Side-chain swaps in an antibody Fv against a NIPSNAP domain-containing protein

The target is a NIPSNAP domain-containing protein from Alphaproteobacteria: MTLSAISRYRGGAIDEVAPLARTLKGIYLKYGVGYRLSRFQTGPNEGEWLVIVTYADATAYEKAQALLAQDLECQQVFIEIAKFAKRISREMVVDLDL

The starting Fv, numbered sequentially along each chain: VH: QVQLQESGPGLVKPSETLSLTCTVSGGSISSIAYSWGWIRQPPGKGLEWIGSILSIGHTEYNPSLKSRVTISVDTSKNQFSLKMNSMTAADTAVYYCARRRAMDFDRDDSPAAWGFGYWGQGTLVTVSS VL: QSALTQPPSVSGAPGQRVAISCTGSSANIGRYGNVHWYQQLPRTAPKLLIYGNNKRASGVPDRFSGSQSGTSASLVITGLQPEDEADYFCQSYDSRLKSLVFGTGTKVTVL

A model of the two together, with the target as the first chain:
């Protein structure tokens, strides 16, 4: 079953976020991992960033986490993000193939 | 406390392959919290990162050296190794093994990248006829 | 050309302040401002001194401090002591070279 990590971030203007997100998407693609960035337009989280990272299954998730943790540029990107944004939540979801 | 120790030949002939081993004690190489690196220092010169490995076998290499470098891990012996092909006089250096923290995405706080916190003593490798 | 350039040497009397510059580019320090510093005593392995621009490694005295701005970083030693005589290297990631890179090194001499 497909797994996704859903993260909310607060902070960062689009011109700060977009270049880092493009770099991060390219890094995730190198390891076969799906990456999508959205922004909440309404509701209690309006203005926050929504990051959805998709893994083929639980085994793919564990392998990808280890590989990304060592990736030198991935580390640098998250250090830069931490300068202007804060992760509010991170949750794992399982896609129901209905 | 973690300790790292390099071992291997101190003399290598030109065009031959260098083979070094780093033995880890006081800690486990199997932990995915750390990556294990090789760094070299030519006499009187600065430091050059060669590459790093995770216990699961994934490697990152300095692109300028990648074509002739292989790093491997043997978790049963708590060791990781360096092989470097086609050695020349320019490869004469002190070779260090070292440990660096890996990033952890599941933590609540912001990730941090650390430098190389633990180093072996280094071993001089001379490339000479 | 080295990706990170440092002065070859600096010197000071005991008790003085010395500063070591690490000059990079938009491909390294200017792109990802995350600089580490190492101390290397004669005939020994490097030892991590400062990480993440300004955080001291365990056991490092507070007379050592680091900073980063733009494409450059600095290591400052206040209250210079004889045991501070060593080589000092900065280190960062270079996105053009796709490699960890170390500075050219600075020898600190205590007069």
């Amino acid at each position: 079953m497909t797994l996704s990590a859903i993260s909310r971030y607060r902070g960062g203007a689009i011109d700060e976020v977009a270049p880092l997100a493009r770099t991060l998407k390219g890094i995730y693609l190198k390891y076969g991992v799906g990456y999508r960035l959205s922004r909440f337009q309404t509701g209690p989280n309006e203005g926050e960033w929504l990051v959805i990272v998709t893994y083929a299954d639980a085994t793919a998730y564990e392998k990808a986490q280890a590989l990304l943790a060592q990736d030198l540029e991935c580390q640098q990107v998250f250090i830069e993000i931490a300068k202007f944004a804060k992760r509010i939540s991170r949750e794992m979801v399982v896609d129901l193939d209905l | 406390q973690v300790q790292l120790q390099e071992s291997g030949p101190g003399l290598v002939k030109p065009s031959e392959t260098l083979s070094l081993t780093c033995t880890v004690s006081g800690g486990s190489i199997s932990s995915i919290a750390y990556s294990w690196g090789w760094i070299r220092q030519p006499p009187g010169k600065g430091l050059e990162w060669i590459g790093s490995i995770l216990s699961i076998g994934h490697t990152e290499y300095n692109p300028s050296l990648k074509s002739r470098v292989t790093i491997s891990v043997d978790t049963s012996k708590n060791q990781f190794s360096l092989k470097m092909n086609s050695m020349t006089a320019a490869d004469t250096a002190v070779y260090y093994c070292a440990r660096r923290r890996a990033m952890d995405f599941d933590r609540d706080d912001s990730p941090a990248a650390w430098g190389f916190g633990y180093w072996g003593q280094g071993t001089l490798v001379t490339v000479s006829s | 050309q080295s990706a990170l350039t440092q002065p070859p040497s600096v010197s000071g009397a005991p008790g003085q302040r010395v500063a070591i510059s690490c000059t990079g580019s938009s491909a390294n320090i200017g792109r990802y401002g995350n600089v580490h510093w190492y101390q290397q005593l004669p005939r020994t392995a490097p030892k991590l001194l400062i990480y993440g621009n300004n955080k001291r490694a365990s056991g490092v005295p507070d007379r050592f401090s680091g900073s980063q701005s733009g494409t450059s970083a600095s290591l400052v030693i206040t209250g210079l002591q004889p045991e501070d005589e060593a080589d000092y290297f900065c280190q960062s990631y270079d996105s053009r070279l796709k490699s960890l890179v170390f500075g050219t090194g600075t020898k600190v001499t205590v007069l």

All structures and binding outcomes here are computed predictions, not measurements.

For the VL Arg31→Lys/Tyr32→Phe mutant, predicted affinity falls sharply relative to the starting baseline. In CDR-L1, Arg31 forms a salt bridge with target Glu73, while Tyr32 hydrogen-bonds to that glutamate and lies against target Gln76, Val77 and Glu80. Phenylalanine lacks the donor hydroxyl, but the mutant cannot be placed reliably, so its contacts are unknown.

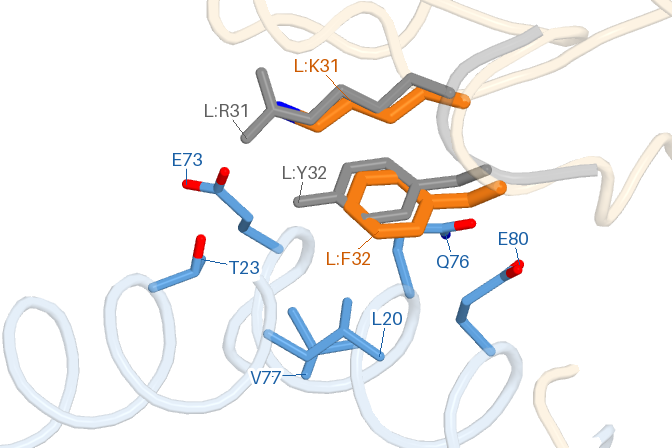
VL Arg31→Lys/Tyr32→Phe near target Glu73, Gln76, Val77 and Glu80, with old side chains gray, new ones orange and target residues blue. These views use one predicted model apiece and draw its polar contacts as dashes; the text counts only contacts that most of the models share.

VH Glu60→Gln/Ala113→Leu has essentially no effect on predicted binding. Glutamine removes a CDR-H2 negative charge near target Asp71 and shifts contact from target Gln70 to Leu72. In CDR-H3, leucine loses alanine's contact with target Ile79. The changes may cancel or each matter little, and neither is kept.

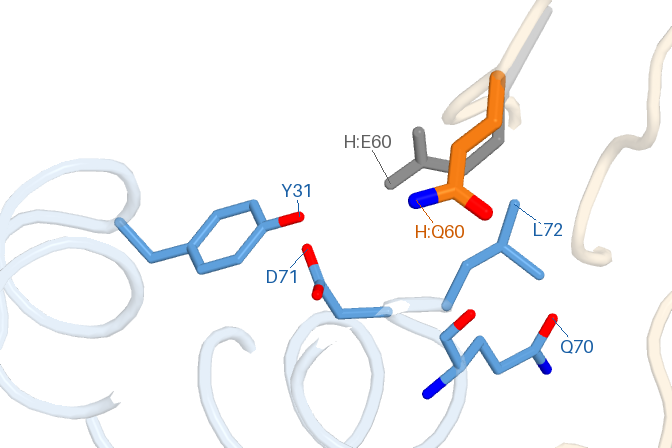
VH Glu60→Gln with target Tyr31, Gln70, Asp71 and Leu72.

Computationally, VH Asp108→Leu/Trp114→Phe binds more favorably than the baseline. In CDR-H3, Asp108 only grazes target Arg87, whereas leucine packs against it, plausibly using the arginine's hydrocarbon stem. Neither aromatic at 114 holds a steady contact in this comparison. The swaps cannot be credited separately, and both enter the baseline.

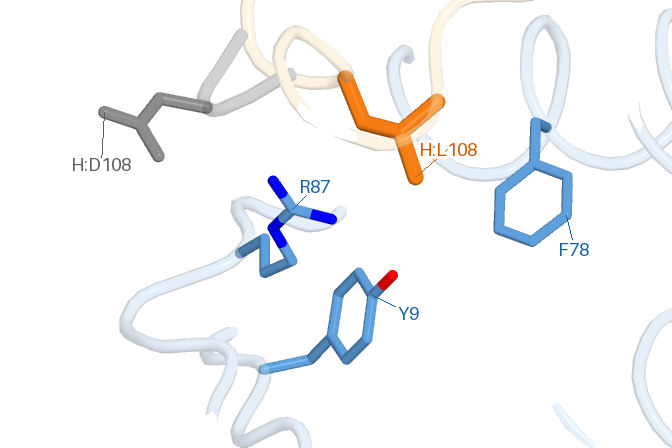
VH Asp108→Leu with target Tyr9, Phe78 and Arg87, the old binder overlaid on the new pose.

The computed verdict on VH Ile32→Leu/Ser35→Val is strongly beneficial. Both CDR-H1 positions give up backbone hydrogen bonds to target Gln70, with leucine now resting on target Ala66 and valine on Gln70. VH His58 and Glu60 gain hydrogen bonds to Gln70, and VH Arg100 meets target Leu72. Nonpolar packing on this helix may seat the neighboring polar groups better. Both swaps carry forward.

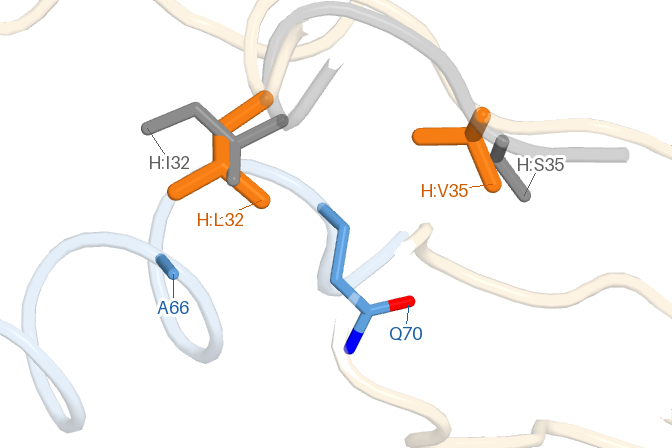
VH Ile32→Leu/Ser35→Val with target Ala66 and Gln70.

Modeling suggests that with VH Leu54→Val/Arg100→Val the binder loses affinity. The shorter residue at CDR-H2 position 54 still touches target Gln70 but no longer Ala66. In CDR-H3, valine replaces none of Arg100's contacts: hydrogen bonds to target Gln75 and the Gln70 backbone, and packing on Leu72. The bonds from VH His58 and Glu60 to Gln70 also go. Reach probably matters at one or both sites, and the baseline stands.

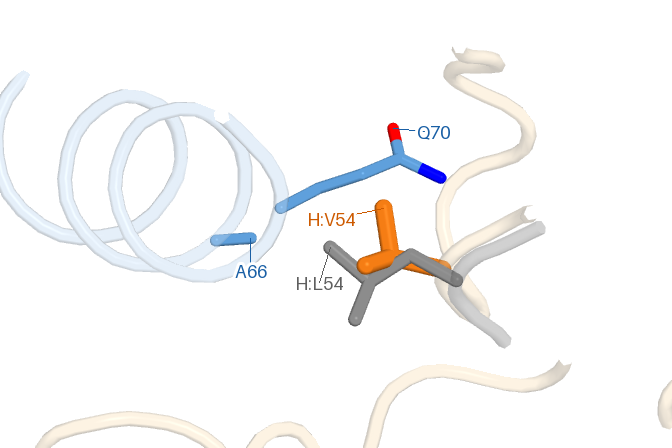
VH Leu54→Val with target Ala66 and Gln70.

As a variant of the baseline, VL Arg31→Ser/Tyr32→Phe is a weaker predicted binder. Serine gives up the salt bridge to target Glu73 and merely brushes Glu80. Phenylalanine retains only the tyrosine's contact with target Gln76, so neither position holds Glu73. VH Arg100 also loses its bond to target Gln75, suggesting a disturbance beyond the loop. The pair is dropped.

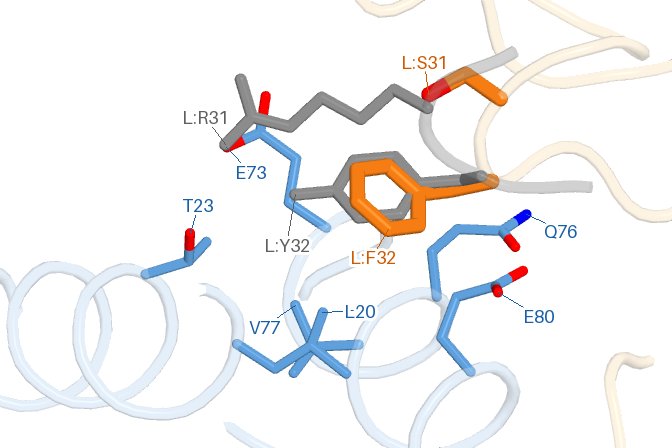
VL Arg31→Ser/Tyr32→Phe with target Glu73, Gln76, Val77 and Glu80.

For the VH Leu54→Ile mutant, predicted affinity rises. Both isomers pack against target Ala66 and Gln70, so the contacts do not explain the gain. Branching nearer the backbone may improve the fit while keeping the reach that valine lacks. Ile54 joins the baseline.

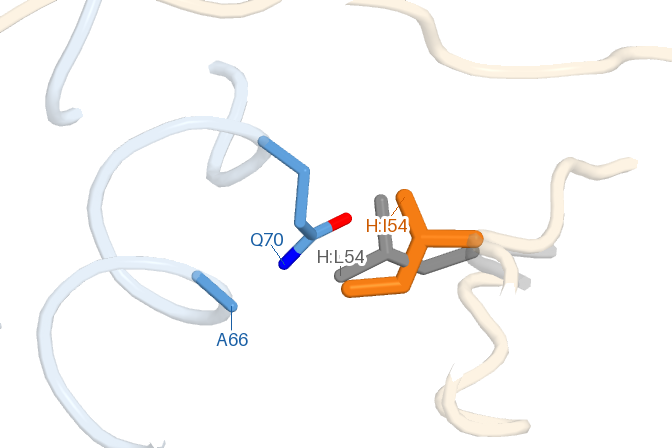
VH Leu54→Ile with target Ala66 and Gln70.

VH Phe114→Asn/VL Tyr32→Leu weakens predicted binding. Phe114, which in the current baseline rests on target Gln75, gives way to an asparagine with no stable partner. VL Leu32 touches only target Glu80, losing tyrosine's bond to Glu73 and most of its packing. Either lost ring could be responsible, and neither swap is kept.

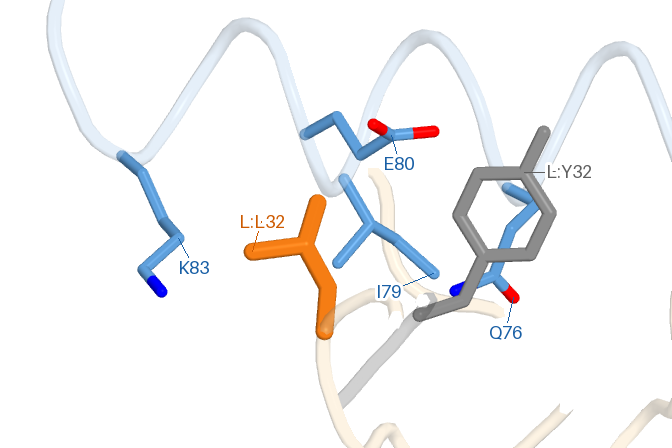
VL Tyr32→Leu with target Gln76, Ile79, Glu80 and Lys83, the old binder superposed on the new pose.

Computationally, VL Gly33→Glu binds less favorably than the baseline. This CDR-L1 glycine hydrogen-bonds through its backbone to target Glu80 and Lys83. Glutamate loses those bonds and only skims Lys83 and Ile79, forming no salt bridge. Farther off, VH Trp49 leaves target Leu72 and VH Arg100 releases Gln75. A side chain here probably obstructs the loop's close approach to the helix, so glycine stays.

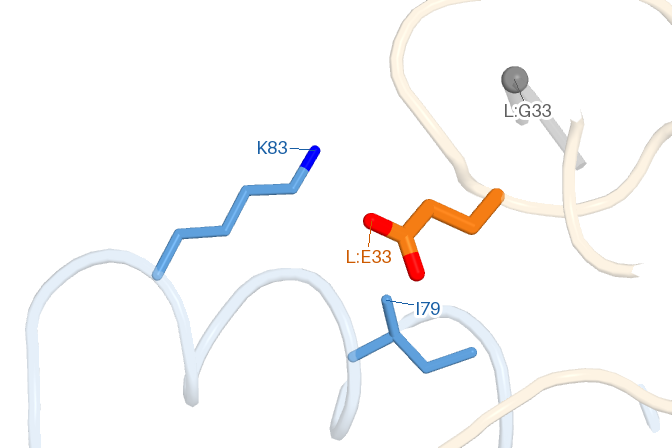
VL Gly33→Glu with target Ile79 and Lys83, the old binder overlaid on the new pose.

The computed verdict on VL Leu100→Ile is inconsequential. Either residue at this CDR-L3 position packs against target Leu72, a hydrophobic contact that seems indifferent to where the side chain branches. The baseline keeps leucine.

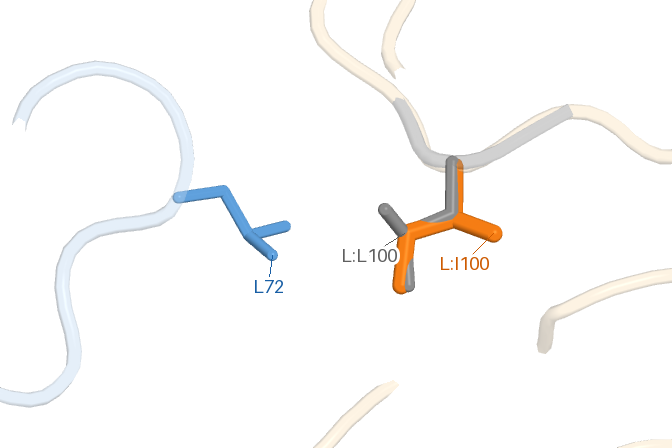
VL Leu100→Ile with target Leu72.

Modeling suggests that with VH Phe105→Gly/VL Gly33→Phe the binder loses much of its affinity. Phe105 in CDR-H3 packs against target Gln65, Leu68, Ala69 and Phe78, and its backbone bonds to Arg87; glycine keeps none of this. VL Phe33 trades the backbone bonds to target Glu80 and Lys83 for contact with Gln76. A new salt bridge from VH Asp109 to Arg87 does not compensate. An emptied hydrophobic site and a crowded CDR-L1 may both contribute, and the pair is discarded.

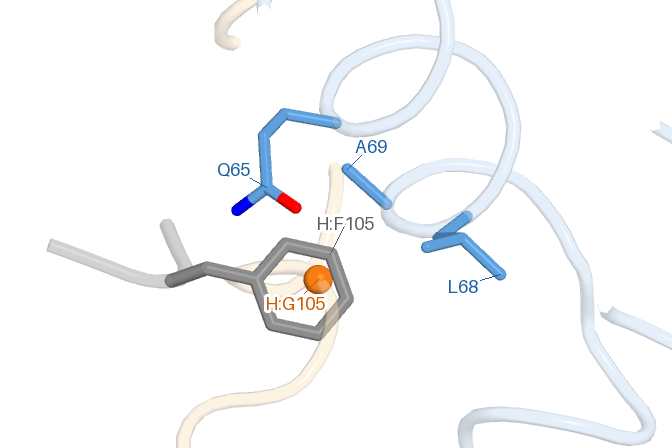
VH Phe105→Gly with target Gln65, Leu68 and Ala69, the old binder superposed on the new pose.

As a variant of the baseline, VH Leu32→Met/Ile54→Leu is a far weaker predicted binder. The flexible methionine hardly reaches target Ala66, where leucine packs. Position 54 still touches target Ala66 and Gln70 but reverts to the less favored isomer. That reversion probably explains part of the drop, with looser packing at 32 adding to it. The baseline is unchanged.

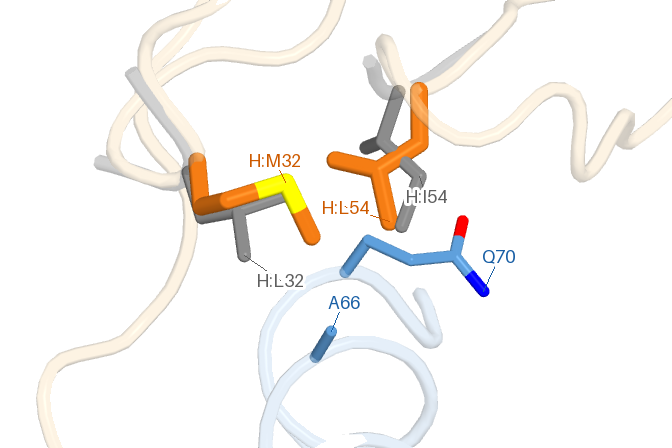
VH Leu32→Met/Ile54→Leu with target Ala66 and Gln70.

For the VH Val35→Ser/Leu108→Phe mutant, predicted affinity falls. Phenylalanine keeps leucine's contact with target Arg87 and adds Ser89. Serine, however, scarcely touches target Gln70, where valine packs, and VH His58 loses its hold on that glutamine. Loosening around Gln70 is a plausible cause, though neither swap is tested alone. Neither is retained.

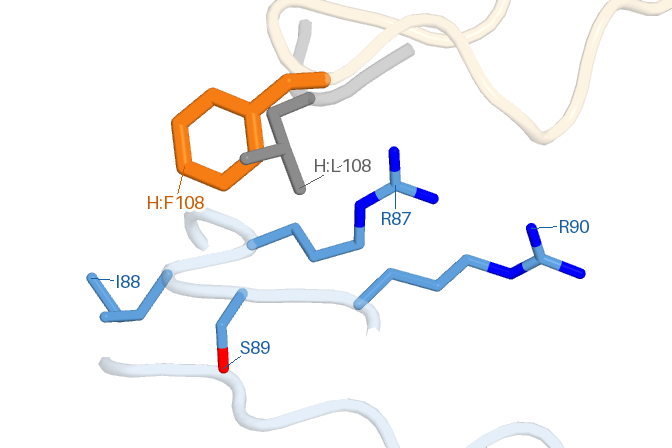
VH Leu108→Phe with target Arg87, Ile88, Ser89 and Arg90.

VL Arg31→Leu leaves predicted binding about the same. The salt bridge to target Glu73 disappears, and leucine only grazes Glu80. The bridge thus seems dispensable, which points toward VL Tyr32 as the costlier loss when both positions change. The baseline keeps arginine.

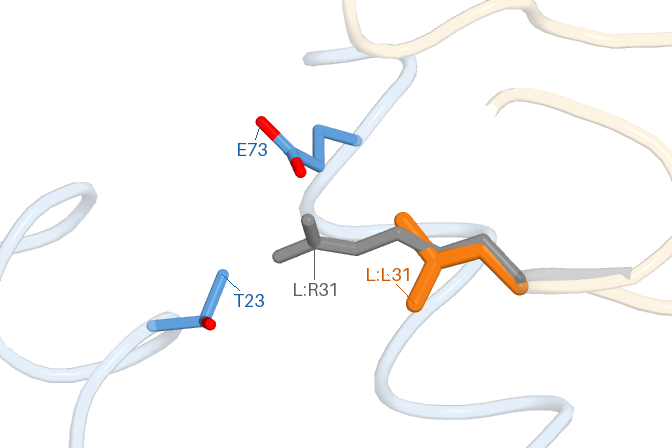
VL Arg31→Leu with target Thr23 and Glu73.

Computationally, VH Met103→Tyr/VL Asn34→His binds far less favorably than the baseline. In CDR-H3, tyrosine preserves the backbone-to-backbone bond with target Ala69 and the packing on Ala69 and Phe78, but loses methionine's contacts with Cys74 and Gln75. In CDR-L1, histidine still touches target Ile79 but lacks asparagine's hydrogen bond to Gln76. VH Phe114 also leaves Gln75. Rigid rings may fit poorly at either site, and both swaps are rejected.

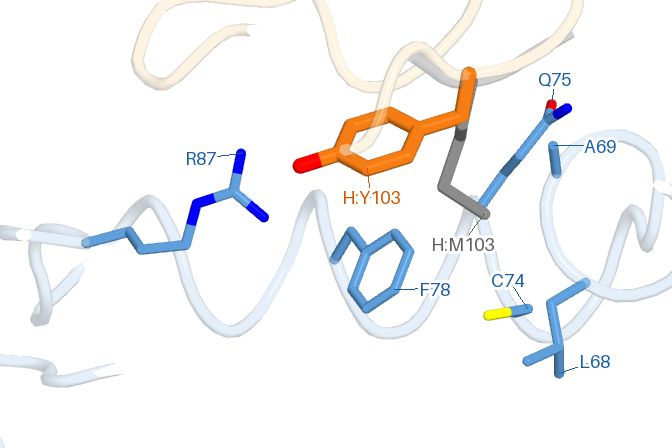
VH Met103→Tyr with target Leu68, Ala69, Cys74, Gln75 and Phe78.

The best design carries VH Ile32→Leu/Ser35→Val/Leu54→Ile/Asp108→Leu/Trp114→Phe with VL unchanged. It is predicted to bind far better than the start, with a confidently modeled interface.

Its sequence: VH: QVQLQESGPGLVKPSETLSLTCTVSGGSISSLAYVWGWIRQPPGKGLEWIGSIISIGHTEYNPSLKSRVTISVDTSKNQFSLKMNSMTAADTAVYYCARRRAMDFDRLDSPAAFGFGYWGQGTLVTVSS VL: QSALTQPPSVSGAPGQRVAISCTGSSANIGRYGNVHWYQQLPRTAPKLLIYGNNKRASGVPDRFSGSQSGTSASLVITGLQPEDEADYFCQSYDSRLKSLVFGTGTKVTVL

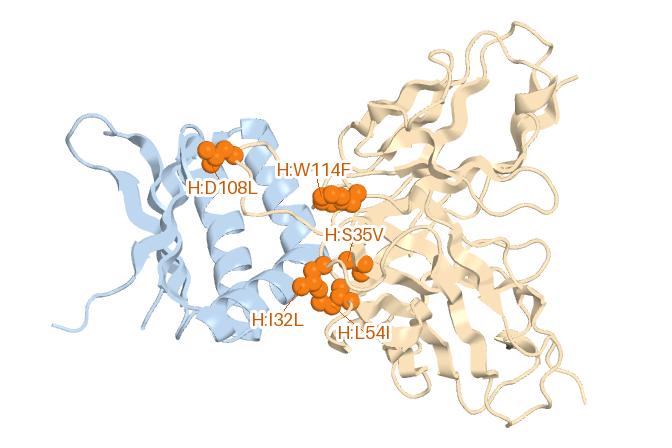
The final complex, with the target pale blue, the binder pale orange and side chains that differ from the start as orange spheres.

The predictions favor a binder that covers the target's helical surface from Gln65 to Lys83 and reaches strand residues Arg87 and Arg90. Around target Ala66 and Gln70 they favor branched nonpolar side chains, VH Leu32, Val35 and Ile54, beside the hydrogen-bonding VH His58, Glu60 and Arg100. Toward target Ala69 and Phe78 they favor flexible VH Met103 and aromatic Phe105. VH Leu108 packs on target Arg87, Phe114 on Gln75, and Asp106 pairs with Arg90. In VL, they favor tyrosine at 32 for target Glu73, glycine at 33 for backbone bonds to Glu80 and Lys83, and asparagine at 34 for Gln76.

Many of these preferences rest on paired swaps and remain inferences. VL 31 tolerates leucine, and VL 100 accepts leucine or isoleucine. The predictions argue against adding a side chain at VL 33, replacing VL Tyr32, shrinking VH Arg100 or Phe105, loosening the packing around target Ala66 and Gln70, and putting rings at VH 103 and VL 34 together.